# Fitting an antibody to a Salegentibacter YybH family protein

The antibody covers a helical stretch of this YybH family protein from Salegentibacter, along with neighbouring loops and strands, a surface that mixes charged and nonpolar side chains.

Target: MKNSISLLMFILLISLSVHSQTAPANSANVEDVIHERTQMMVQKINDGDHKSFASFFAEDATMKLTGTEAFTGREAIAEAHRPMTENGMQIEIESDEIFYNEDFVTETGSYKIFTADGEQVDYGDFMTLWKNIDGNWQIYRDVISSSGK

Starting antibody Fv: VH: DVQLQESGPSLVKPSQTLSLTCSVTGDSITNGGWSWIRKFPGNRLEYMGYVNTDGDPYYNPSLKSRISITRDTSKNQYYLDLNSVTTEDTATYYCANFNGDYWGQGTLVTVSA VL: DIVLTQSPATLSVTPGNSVSLSCRASQSVLFFLHWYQQKSHESPRLLIKYASIRMSGIPSRFSGSGSGTDFTLSINSVETEDFGMYFCQQVRGPHNTFGGGTKLEIK

A model of the two together, with the target as the first chain:
């Protein structure tokens, strides 16, 4: 909720571009797109839909979670998140920095995980490499570093 | 208040199929996941598998070729079928919700000639 | 498979003393670990969910700690009603597993 308010004010400034051609990417536009996709993706976990969550990843993506071997491909990534959705976990994410270079974006930030009853069970940081594949931003590499509860 | 009750045979012959029913009252089985667990002589618990909210089953790999967990939402029941049993399948069988806060009382199943 | 190793297998204690039960996972289960109590002729009872969250109705002398691969169930000032079997369970997947159990018995 609070993150949505901050993003909304930034989006409003961008949407006032009257001469907007089909939007050539710049760092502000790309930042808004990545923040929106991150929140949409997190909402899929929070809605219990680990398969749709995995659709935000490239087909050959890898994801590394603390204490596990990396997961490769959408099917493995979806299955790795089935415990989250089966247990009703809720994720909060705060994006921090965006580094844009052509077809790649590096996003950094922090996360918290709560039970369905609101008890915090984990927190940590992430670094996500997004790749633009035919105009569609998809996660290509994702590293999640848990700091404990 | 959610209640679970196992039912089925107490004696099964080797090589046959063990079939158990769990009857659930106090909640719809479409609102969560539902498990089968067994306790062997000697107090060892084994998680056999579960069926999730969407009806998709997930099985213990050691049982994968022999186990089926299904549900009937109209009867609010879910089922265990375990094929090709041996005497090593003698155990107390429990049904439980996925979260583990509701359990049936358990039913002892003996596999013997 | 994720193997959970509980130790000790048997723990003898005088009522009033405190004990710690160990559960170690063969690979990280993060916070996805539950603790159960099972007394003779009863079904398992969930004590602690997600490593440290005590279930409603469970006495405050029970507490859970740990994350990743190393977990502890603590019972402060053991009472006679606490004797029985204790199991940990991981729910990280891909399939859930139980530990071998610790028998808590009167010394």
């Amino acid at each position: 909720m609070k993150n949505s308010i901050s993003l909304l004010m930034f989006i409003l400034l961008i949407s006032l571009s009257v001469h907007s051609q089909t939007a050539p990417a710049n760092s502000a536009n790309v930042e808004d797109v990545i923040h929106e996709r991150t929140q949409m993706m997190v909402q899929k976990i929070n809605d219990g839909d680990h398969k749709s969550f995995a659709s935000f990843f490239a087909e050959d993506a890898t994801m590394k979670l603390t204490g596990t071997e990396a997961f490769t491909g959408r099917e493995a990534i979806a299955e790795a998140h089935r415990p989250m959705t089966e247990n009703g976990m809720q994720i909060e994410i705060e994006s921090d920095e965006i580094f844009y270079n052509e077809d790649f974006v590096t996003e950094t930030g922090s996360y918290k995980i709560f039970t369905a009853d609101g008890e915090q069970v984990d927190y940590g940081d992430f670094m996500t490499l997004w790749k633009n594949i035919d105009g569609n931003w998809q996660i290509y590499r994702d590293v999640i570093s848990s700091s404990g509860k | 208040d959610v209640q679970l009750q196992e039912s089925g045979p107490s004696l099964v012959k080797p090589s046959q199929t063990l079939s158990l029913t769990c009857s659930v009252t106090g909640d719809s089985i479409t609102n969560g996941g539902w498990s089968w667990i067994r306790k062997f002589p000697g107090n060892r618990l084994e998680y056999m598998g579960y069926v999730n909210t969407d009806g998709d089953p997930y099985y213990n790999p050691s049982l994968k070729s022999r186990i089926s967990i299904t549900r009937d939402t109209s009867k609010n029941q879910y089922y265990l079928d375990l094929n090709s049993v041996t005497t090593e399948d003698t155990a107390t069988y429990y049904c439980a919700n996925f979260n583990g806060d509701y359990w049936g009382q358990g039913t002892l199943v003996t596999v013997s000639a | 498979d994720i193997v959970l190793t509980q130790s000790p297998a048997t723990l003898s204690v005088t009522p009033g003393n405190s004990v710690s039960l160990s559960c170690r996972a063969s690979q990280s289960v993060l916070f996805f670990l539950h603790w159960y109590q099972q007394k003779s002729h009863e079904s398992p009872r969930l004590l602690i969910k997600y490593a440290s969250i005590r279930m409603s109705g469970i006495p405050s002398r029970f507490s859970g700690s740990g994350s990743g691969t190393d977990f502890t169930l603590s019972i402060n000032s053991v009472e006679t009603e606490d004797f029985g079997m204790y199991f940990c369970q991981q729910v990280r997947g891909p399939h859930n597993t139980f530990g071998g159990g610790t028998k808590l018995e009167i010394k």

Antibody residues carry HC (heavy chain) or LC (light chain), unprefixed residues are the target's, and numbering is sequential along each chain. All structures, and all verdicts on whether binding rises, falls or holds, are computed rather than measured. Each step modifies the reference, meaning the best design so far.

## The helix and its flanks

Problem 1. HC Phe98 rests against Glu86, and LC Phe32 against Pro83 and Met84. Is HC Phe98→Tyr with LC Phe32→Trp an upgrade?

Solution. Yes, a predicted upgrade, and both enter the reference. HC Tyr98 stays on Glu86, while LC Trp32 extends to Asn87 and Met89. LC Leu30 and LC Arg92 also engage Thr66. The larger indole ring probably covers the helix better, though either substitution could be responsible.

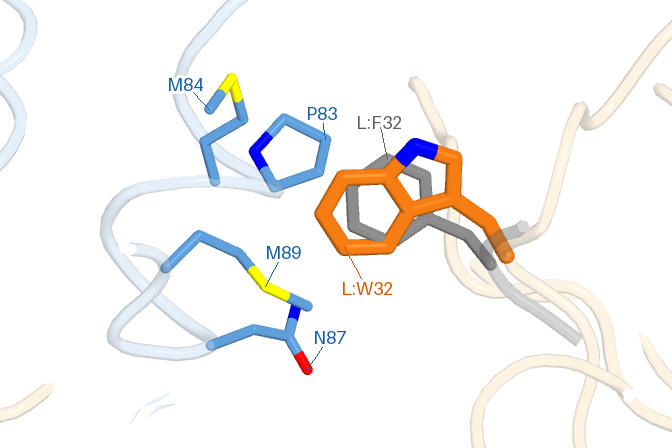
LC Phe32→Trp beside Pro83, Met84, Asn87 and Met89, with the old side chain gray, the new one orange and target residues blue. In every panel, a dashed line is a polar contact in that particular model; some don't hold up in repeat predictions, and the text doesn't count them.

Problem 2. HC Tyr98 touches Glu86. LC Tyr50 hydrogen-bonds to Asn87 and lies against Met89, Thr115 and Val121. In what direction, if any, would HC Tyr98→His with LC Tyr50→Asn move binding?

Solution. Sharply downward, by prediction, so the reference stands. No reliable binding geometry emerges, but smaller polar side chains plausibly cannot replace the tyrosines' broad surfaces.

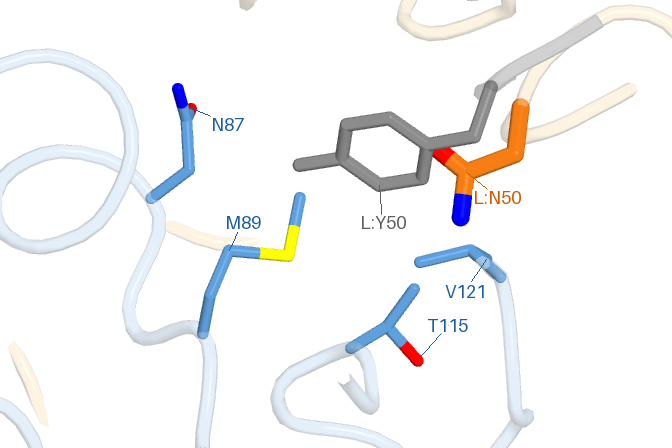
LC Tyr50→Asn beside Asn87, Met89, Thr115 and Val121.

Problem 3. HC Tyr58 leans on Arg82, which hydrogen-bonds to the backbone of LC Pro94. LC Ser28 meets Gly67, and LC Ile53 meets Glu119. Do HC Tyr58→Asn, LC Ser28→Asp, LC Ile53→Val and LC Pro94→Ile together weaken or strengthen the association?

Solution. They greatly weaken the predicted association and are discarded. The modelled complex is too uncertain to read, although disturbing the residues around Arg82 is one possible cause.

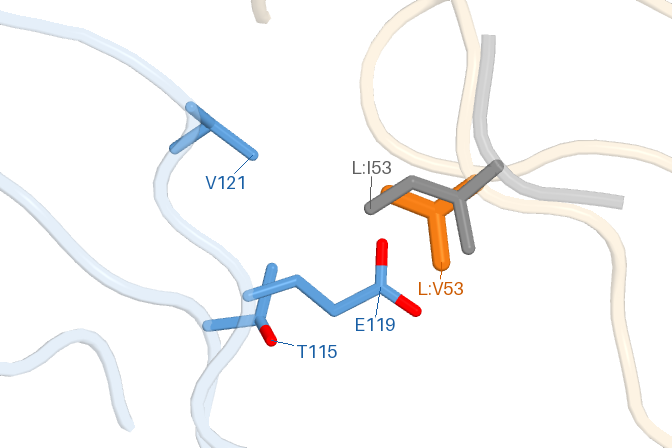
LC Ile53→Val near Thr115, Glu119 and Val121.

Problem 4. HC Tyr58 contacts Arg82, HC Asn99 grazes Glu86 and Asn87, and LC Phe31 covers Val121 and Asp122. Does combining HC Tyr58→Trp, HC Asn99→His and LC Phe31→Val impair binding?

Solution. Yes, computed binding is severely impaired, and the reference stays. The antibody cannot be placed with confidence. Valine may be too short to reach the target's strands, or the larger HC residues may crowd the helix.

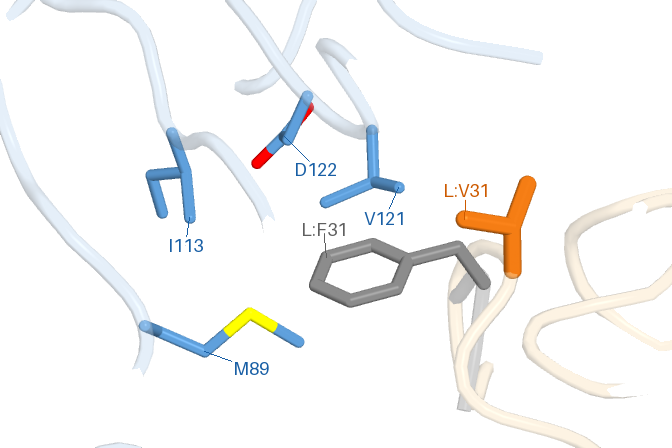
LC Phe31→Val near Met89, Ile113, Val121 and Asp122.

Problem 5. HC Asn99 skims the helix, LC Ser28 meets Gly67, and LC Trp32 and LC Tyr50 share Asn87 and Met89. Is the combination HC Asn99→Leu, LC Ser28→Leu, LC Trp32→Leu and LC Tyr50→Thr an upgrade?

Solution. No, a large predicted downgrade, and nothing is kept. There is no trustworthy structure, but removing both rings likely leaves the patch around Met89 poorly covered.

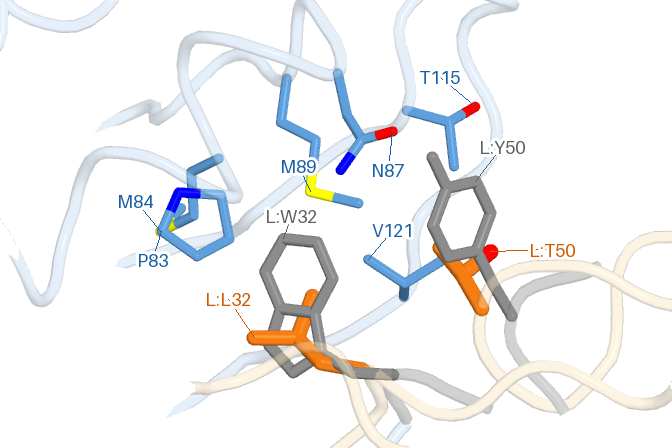
LC Tyr50→Thr and LC Trp32→Leu around Pro83, Asn87, Met89 and Val121.

## Around Arg82 and the Thr66 loop

Problem 6. HC Asn52 hydrogen-bonds to Glu86, which HC Tyr98 contacts and HC Asn99 brushes. Which way, if at all, would HC Asn52→Arg, HC Tyr98→Phe and HC Asn99→Leu move binding?

Solution. Downward in the prediction, leaving the reference unchanged. HC Arg52 forms a salt bridge with Glu86 but sits near the positive Arg82. HC Phe98 touches Glu86 and Asn87, while HC Leu99 finds no stable partner. Arg82 loses its hydrogen bonds to HC Tyr50 and LC Pro94, as does Thr66 to LC Arg92. Repulsion may outweigh the new salt bridge.

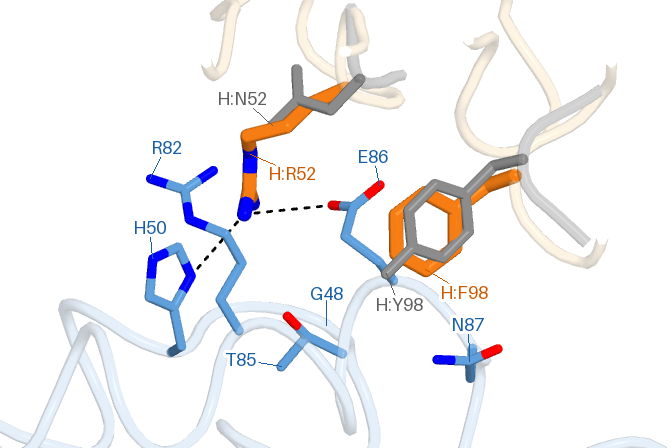
HC Asn52→Arg and HC Tyr98→Phe near Arg82, Glu86 and Asn87.

Problem 7. HC Asp56 has no lasting contact, HC Tyr58 and LC Trp32 lie on the helix, and LC Arg92 hydrogen-bonds to the Thr66 backbone. Do HC Asp56→Glu, HC Tyr58→Ile, LC Trp32→Leu and LC Arg92→Phe weaken or strengthen the association?

Solution. They weaken it, as modelled, and are not adopted. HC Ile58 leaves Arg82, and LC Leu32 only grazes Met89. HC Glu56 just reaches Lys51, and LC Phe92 brushes Thr68, Phe71 and Pro83. These faint additions probably cannot repay the lost aromatic packing.

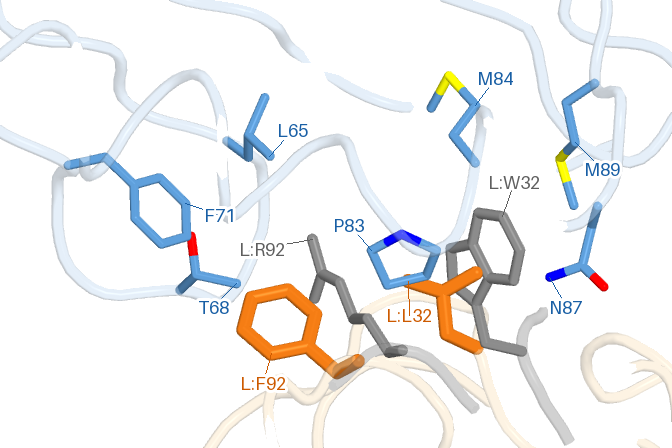
LC Trp32→Leu and LC Arg92→Phe near Thr68, Phe71, Pro83 and Met89.

Problem 8. LC Leu30 touches Thr66, while LC Tyr50 spans Asn87, Met89, Thr115 and Val121. Does LC Leu30→Phe with LC Tyr50→Leu impair binding?

Solution. Yes, predicted binding suffers badly, and the reference holds. The antibody shifts, with LC Phe30 meeting Leu65 and Thr68 and LC Leu50 retaining only Met89. The salt bridge from LC Lys49 to Asp117 disappears, along with the bond from LC Arg92 to Thr66. Losing tyrosine's ring and hydroxyl may remove an anchor.

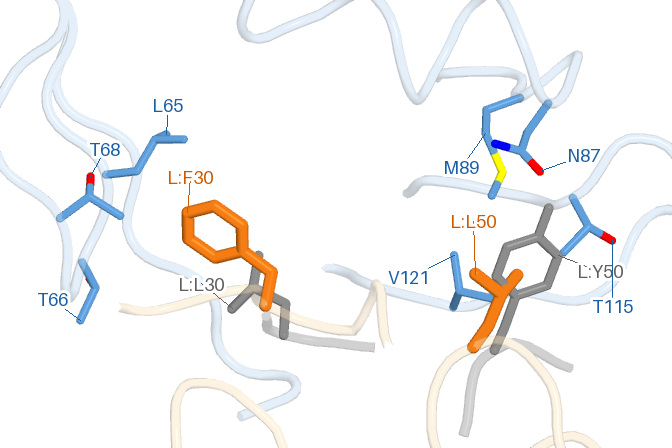
LC Tyr50→Leu and LC Leu30→Phe near Leu65, Thr68, Asn87 and Met89.

Problem 9. HC Tyr58 sits against Arg82, and LC Leu30 against Thr66. Is HC Tyr58→Asp with LC Leu30→Arg an upgrade?

Solution. No, a steep computed downgrade, and both are dropped. No dependable arrangement shows why. Charged groups are costly to take out of water, which may matter even for an aspartate near Arg82.

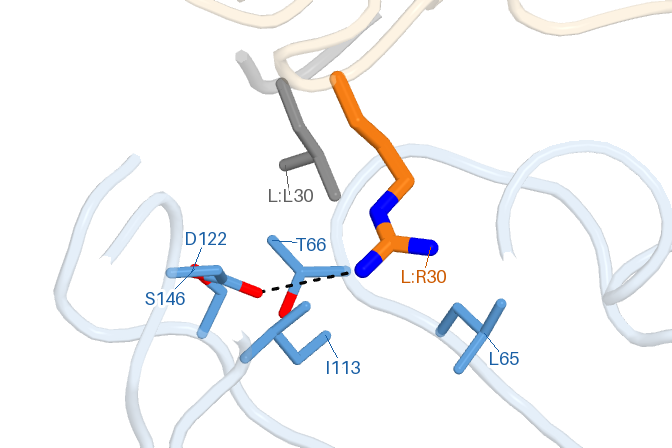
LC Leu30→Arg near Leu65, Thr66, Ile113 and Asp122.

Problem 10. HC Tyr58 and HC Tyr98 press on Arg82 and Glu86, respectively. In what direction, if any, would HC Tyr58→Ile with HC Tyr98→Phe move binding?

Solution. Predicted binding moves downward, so the tyrosines stay. Both replacements make only glancing contact with the helix, and LC Arg92 loses its bond to Thr66. Tyrosine's flat face and polar tip seem better suited to these long, charged side chains.

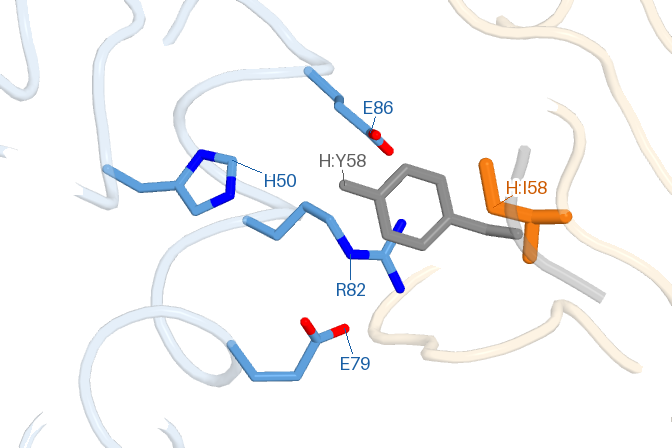
HC Tyr58→Ile near Glu79, Arg82 and Glu86.

## The rim and the target's strands

Problem 11. HC Asp56 and LC Ser52 lack steady partners, LC Val91 grazes Pro83, and LC Arg92 bonds to the Thr66 backbone. Do HC Asp56→Glu, LC Ser52→Lys, LC Val91→Ile and LC Arg92→Phe weaken or strengthen the association?

Solution. They strengthen the predicted association, and this becomes the reference. HC Glu56 forms a salt bridge with Lys51, LC Lys52 lies against Lys149 and bonds to its backbone, and LC Ile91 brushes Pro83 and Asn87. LC Phe92 settles onto Leu65, Thr68 and Phe71. LC Phe31 gains Ile113, while LC Leu30 leaves Thr66.

Longer reach and nonpolar packing probably help. HC Glu56 and LC Phe92 also appear in step 7, where the accompanying loss of aromatic rings may mask their value.

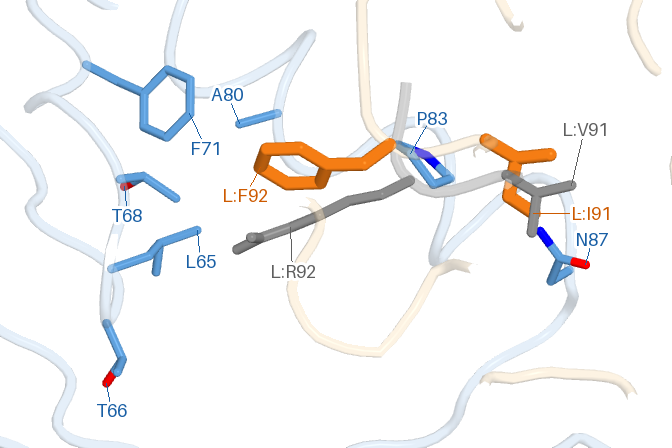
LC Arg92→Phe and LC Val91→Ile near Leu65, Thr68, Phe71 and Pro83.

Problem 12. LC Tyr50 bonds to Asn87, LC Phe92 covers the Phe71 patch, and the LC Pro94 backbone bonds to Arg82. Does combining LC Tyr50→Trp, LC Phe92→Ala and LC Pro94→Asp impair binding?

Solution. Yes, modelled binding is greatly impaired, and none is retained. LC Trp50 preserves the packing but not the hydrogen bond, LC Ala92 merely skims Pro83, and LC Asp94 approaches the negative Glu79. LC Lys52 also stops resting on Lys149. Repulsion and lost contacts likely add up.

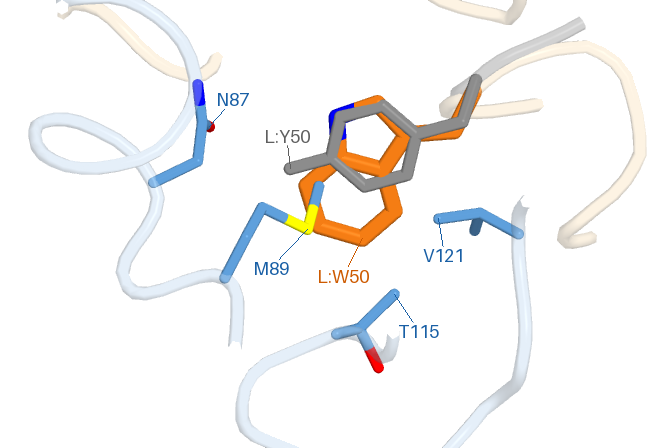
LC Tyr50→Trp beside Asn87, Met89, Thr115 and Val121.

Problem 13. HC Tyr50 hydrogen-bonds to Arg82 and lies against it and Glu86, while LC Ile53 touches Glu119. Is HC Tyr50→Leu with LC Ile53→Phe an upgrade?

Solution. No, a major predicted downgrade, so the reference remains. HC Leu50 scarcely reaches either partner. LC Phe53 adds Val121, but LC Lys52 loses its packing against Lys149. The lost hold on Arg82 is a likely cause, though it is not isolated.

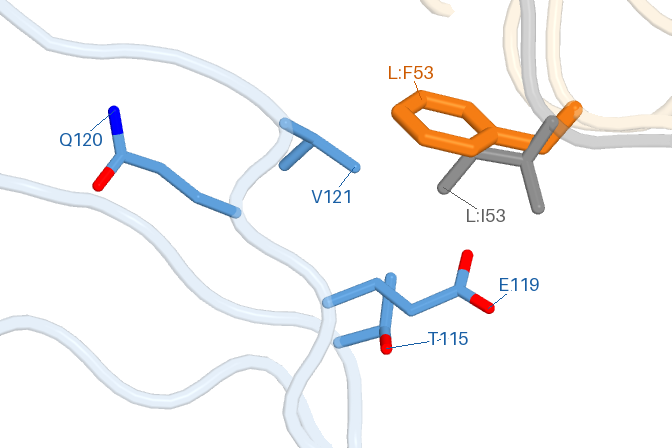
LC Ile53→Phe near Thr115, Glu119 and Val121.

Problem 14. HC Asn99 grazes Glu86 and Asn87, LC Ile53 meets Glu119, and LC Met55 has no consistent target contact. Which way, if at all, would HC Asn99→Gln, LC Ile53→Val and LC Met55→Val move binding?

Solution. Upward, by prediction, and all three join the reference. HC Gln99 hydrogen-bonds to the Glu86 backbone, and HC Tyr50 gains a bond to Glu86. LC Val53 still meets Glu119, and LC Val55 remains unengaged. Glutamine's extra methylene plausibly brings its amide within reach, while the contacts reveal no benefit from the valines.

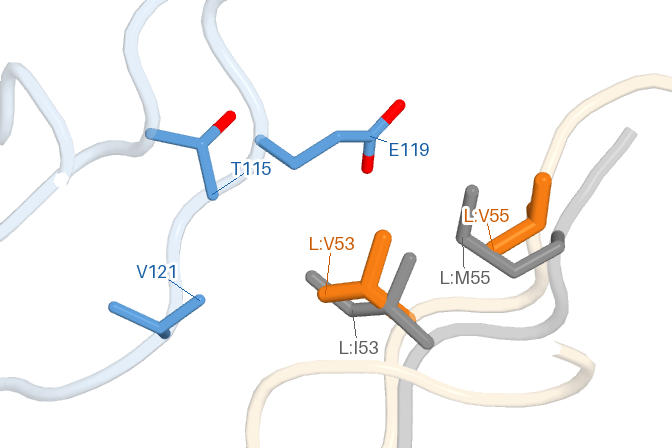
LC Ile53→Val and LC Met55→Val, shown with Thr115, Glu119 and Val121.

Problem 15. HC Gln99 bonds to Glu86, LC Phe31 covers Ile113, Val121 and Asp122, and LC Trp32 covers the helix and Met89. Do HC Gln99→Tyr, LC Phe31→Trp and LC Trp32→Val weaken or strengthen the association?

Solution. They are expected to weaken it drastically and are set aside. The geometry is unresolved, but enlarging one ring probably cannot compensate for removing its neighbour and the glutamine amide.

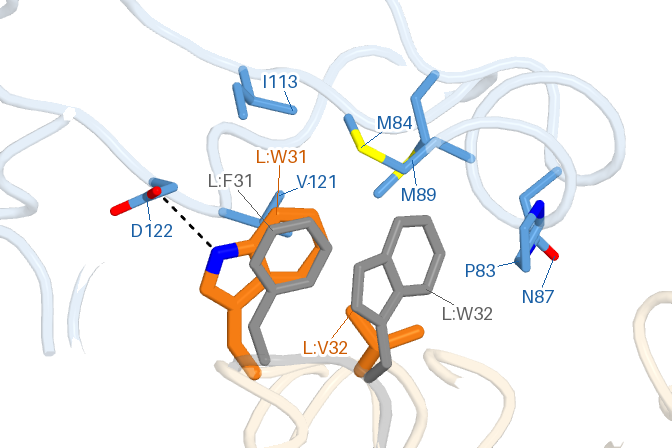
LC Phe31→Trp and LC Trp32→Val near Pro83, Met89, Ile113 and Val121.

## The whole interface

The best design is the reference from step 14, predicted to bind far better than the start and modelled with a confident interface. It carries the substitutions of steps 1, 11 and 14.

Final design: VH: DVQLQESGPSLVKPSQTLSLTCSVTGDSITNGGWSWIRKFPGNRLEYMGYVNTDGEPYYNPSLKSRISITRDTSKNQYYLDLNSVTTEDTATYYCANYQGDYWGQGTLVTVSA VL: DIVLTQSPATLSVTPGNSVSLSCRASQSVLFWLHWYQQKSHESPRLLIKYAKVRVSGIPSRFSGSGSGTDFTLSINSVETEDFGMYFCQQIFGPHNTFGGGTKLEIK

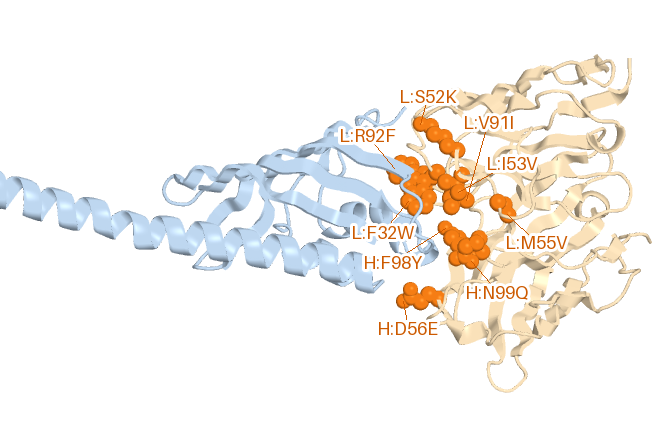
The final complex, with the target pale blue, the antibody pale orange and side chains that differ from the start as orange spheres.

Because substitutions always come in groups, preferences at single positions are inferences. The predictions favor an aromatic centre: LC Trp32 and LC Tyr50 around Asn87 and Met89, LC Phe31 on the strands, and HC Tyr50, HC Tyr58 and HC Tyr98 along Arg82 and Glu86. They favor neutral amides, HC Asn52 and HC Gln99, for bonding to Glu86, and LC Pro94 for presenting its backbone to Arg82. At the rim, they favor LC Phe92 on the nonpolar patch of Leu65 and Phe71, the longer acid HC Glu56 opposite Lys51, and LC Lys52 reaching Lys149.

They disfavor shrinking the central rings, replacing tyrosines that form hydrogen bonds, and placing positive charge beside Arg82 or negative charge beside Glu79.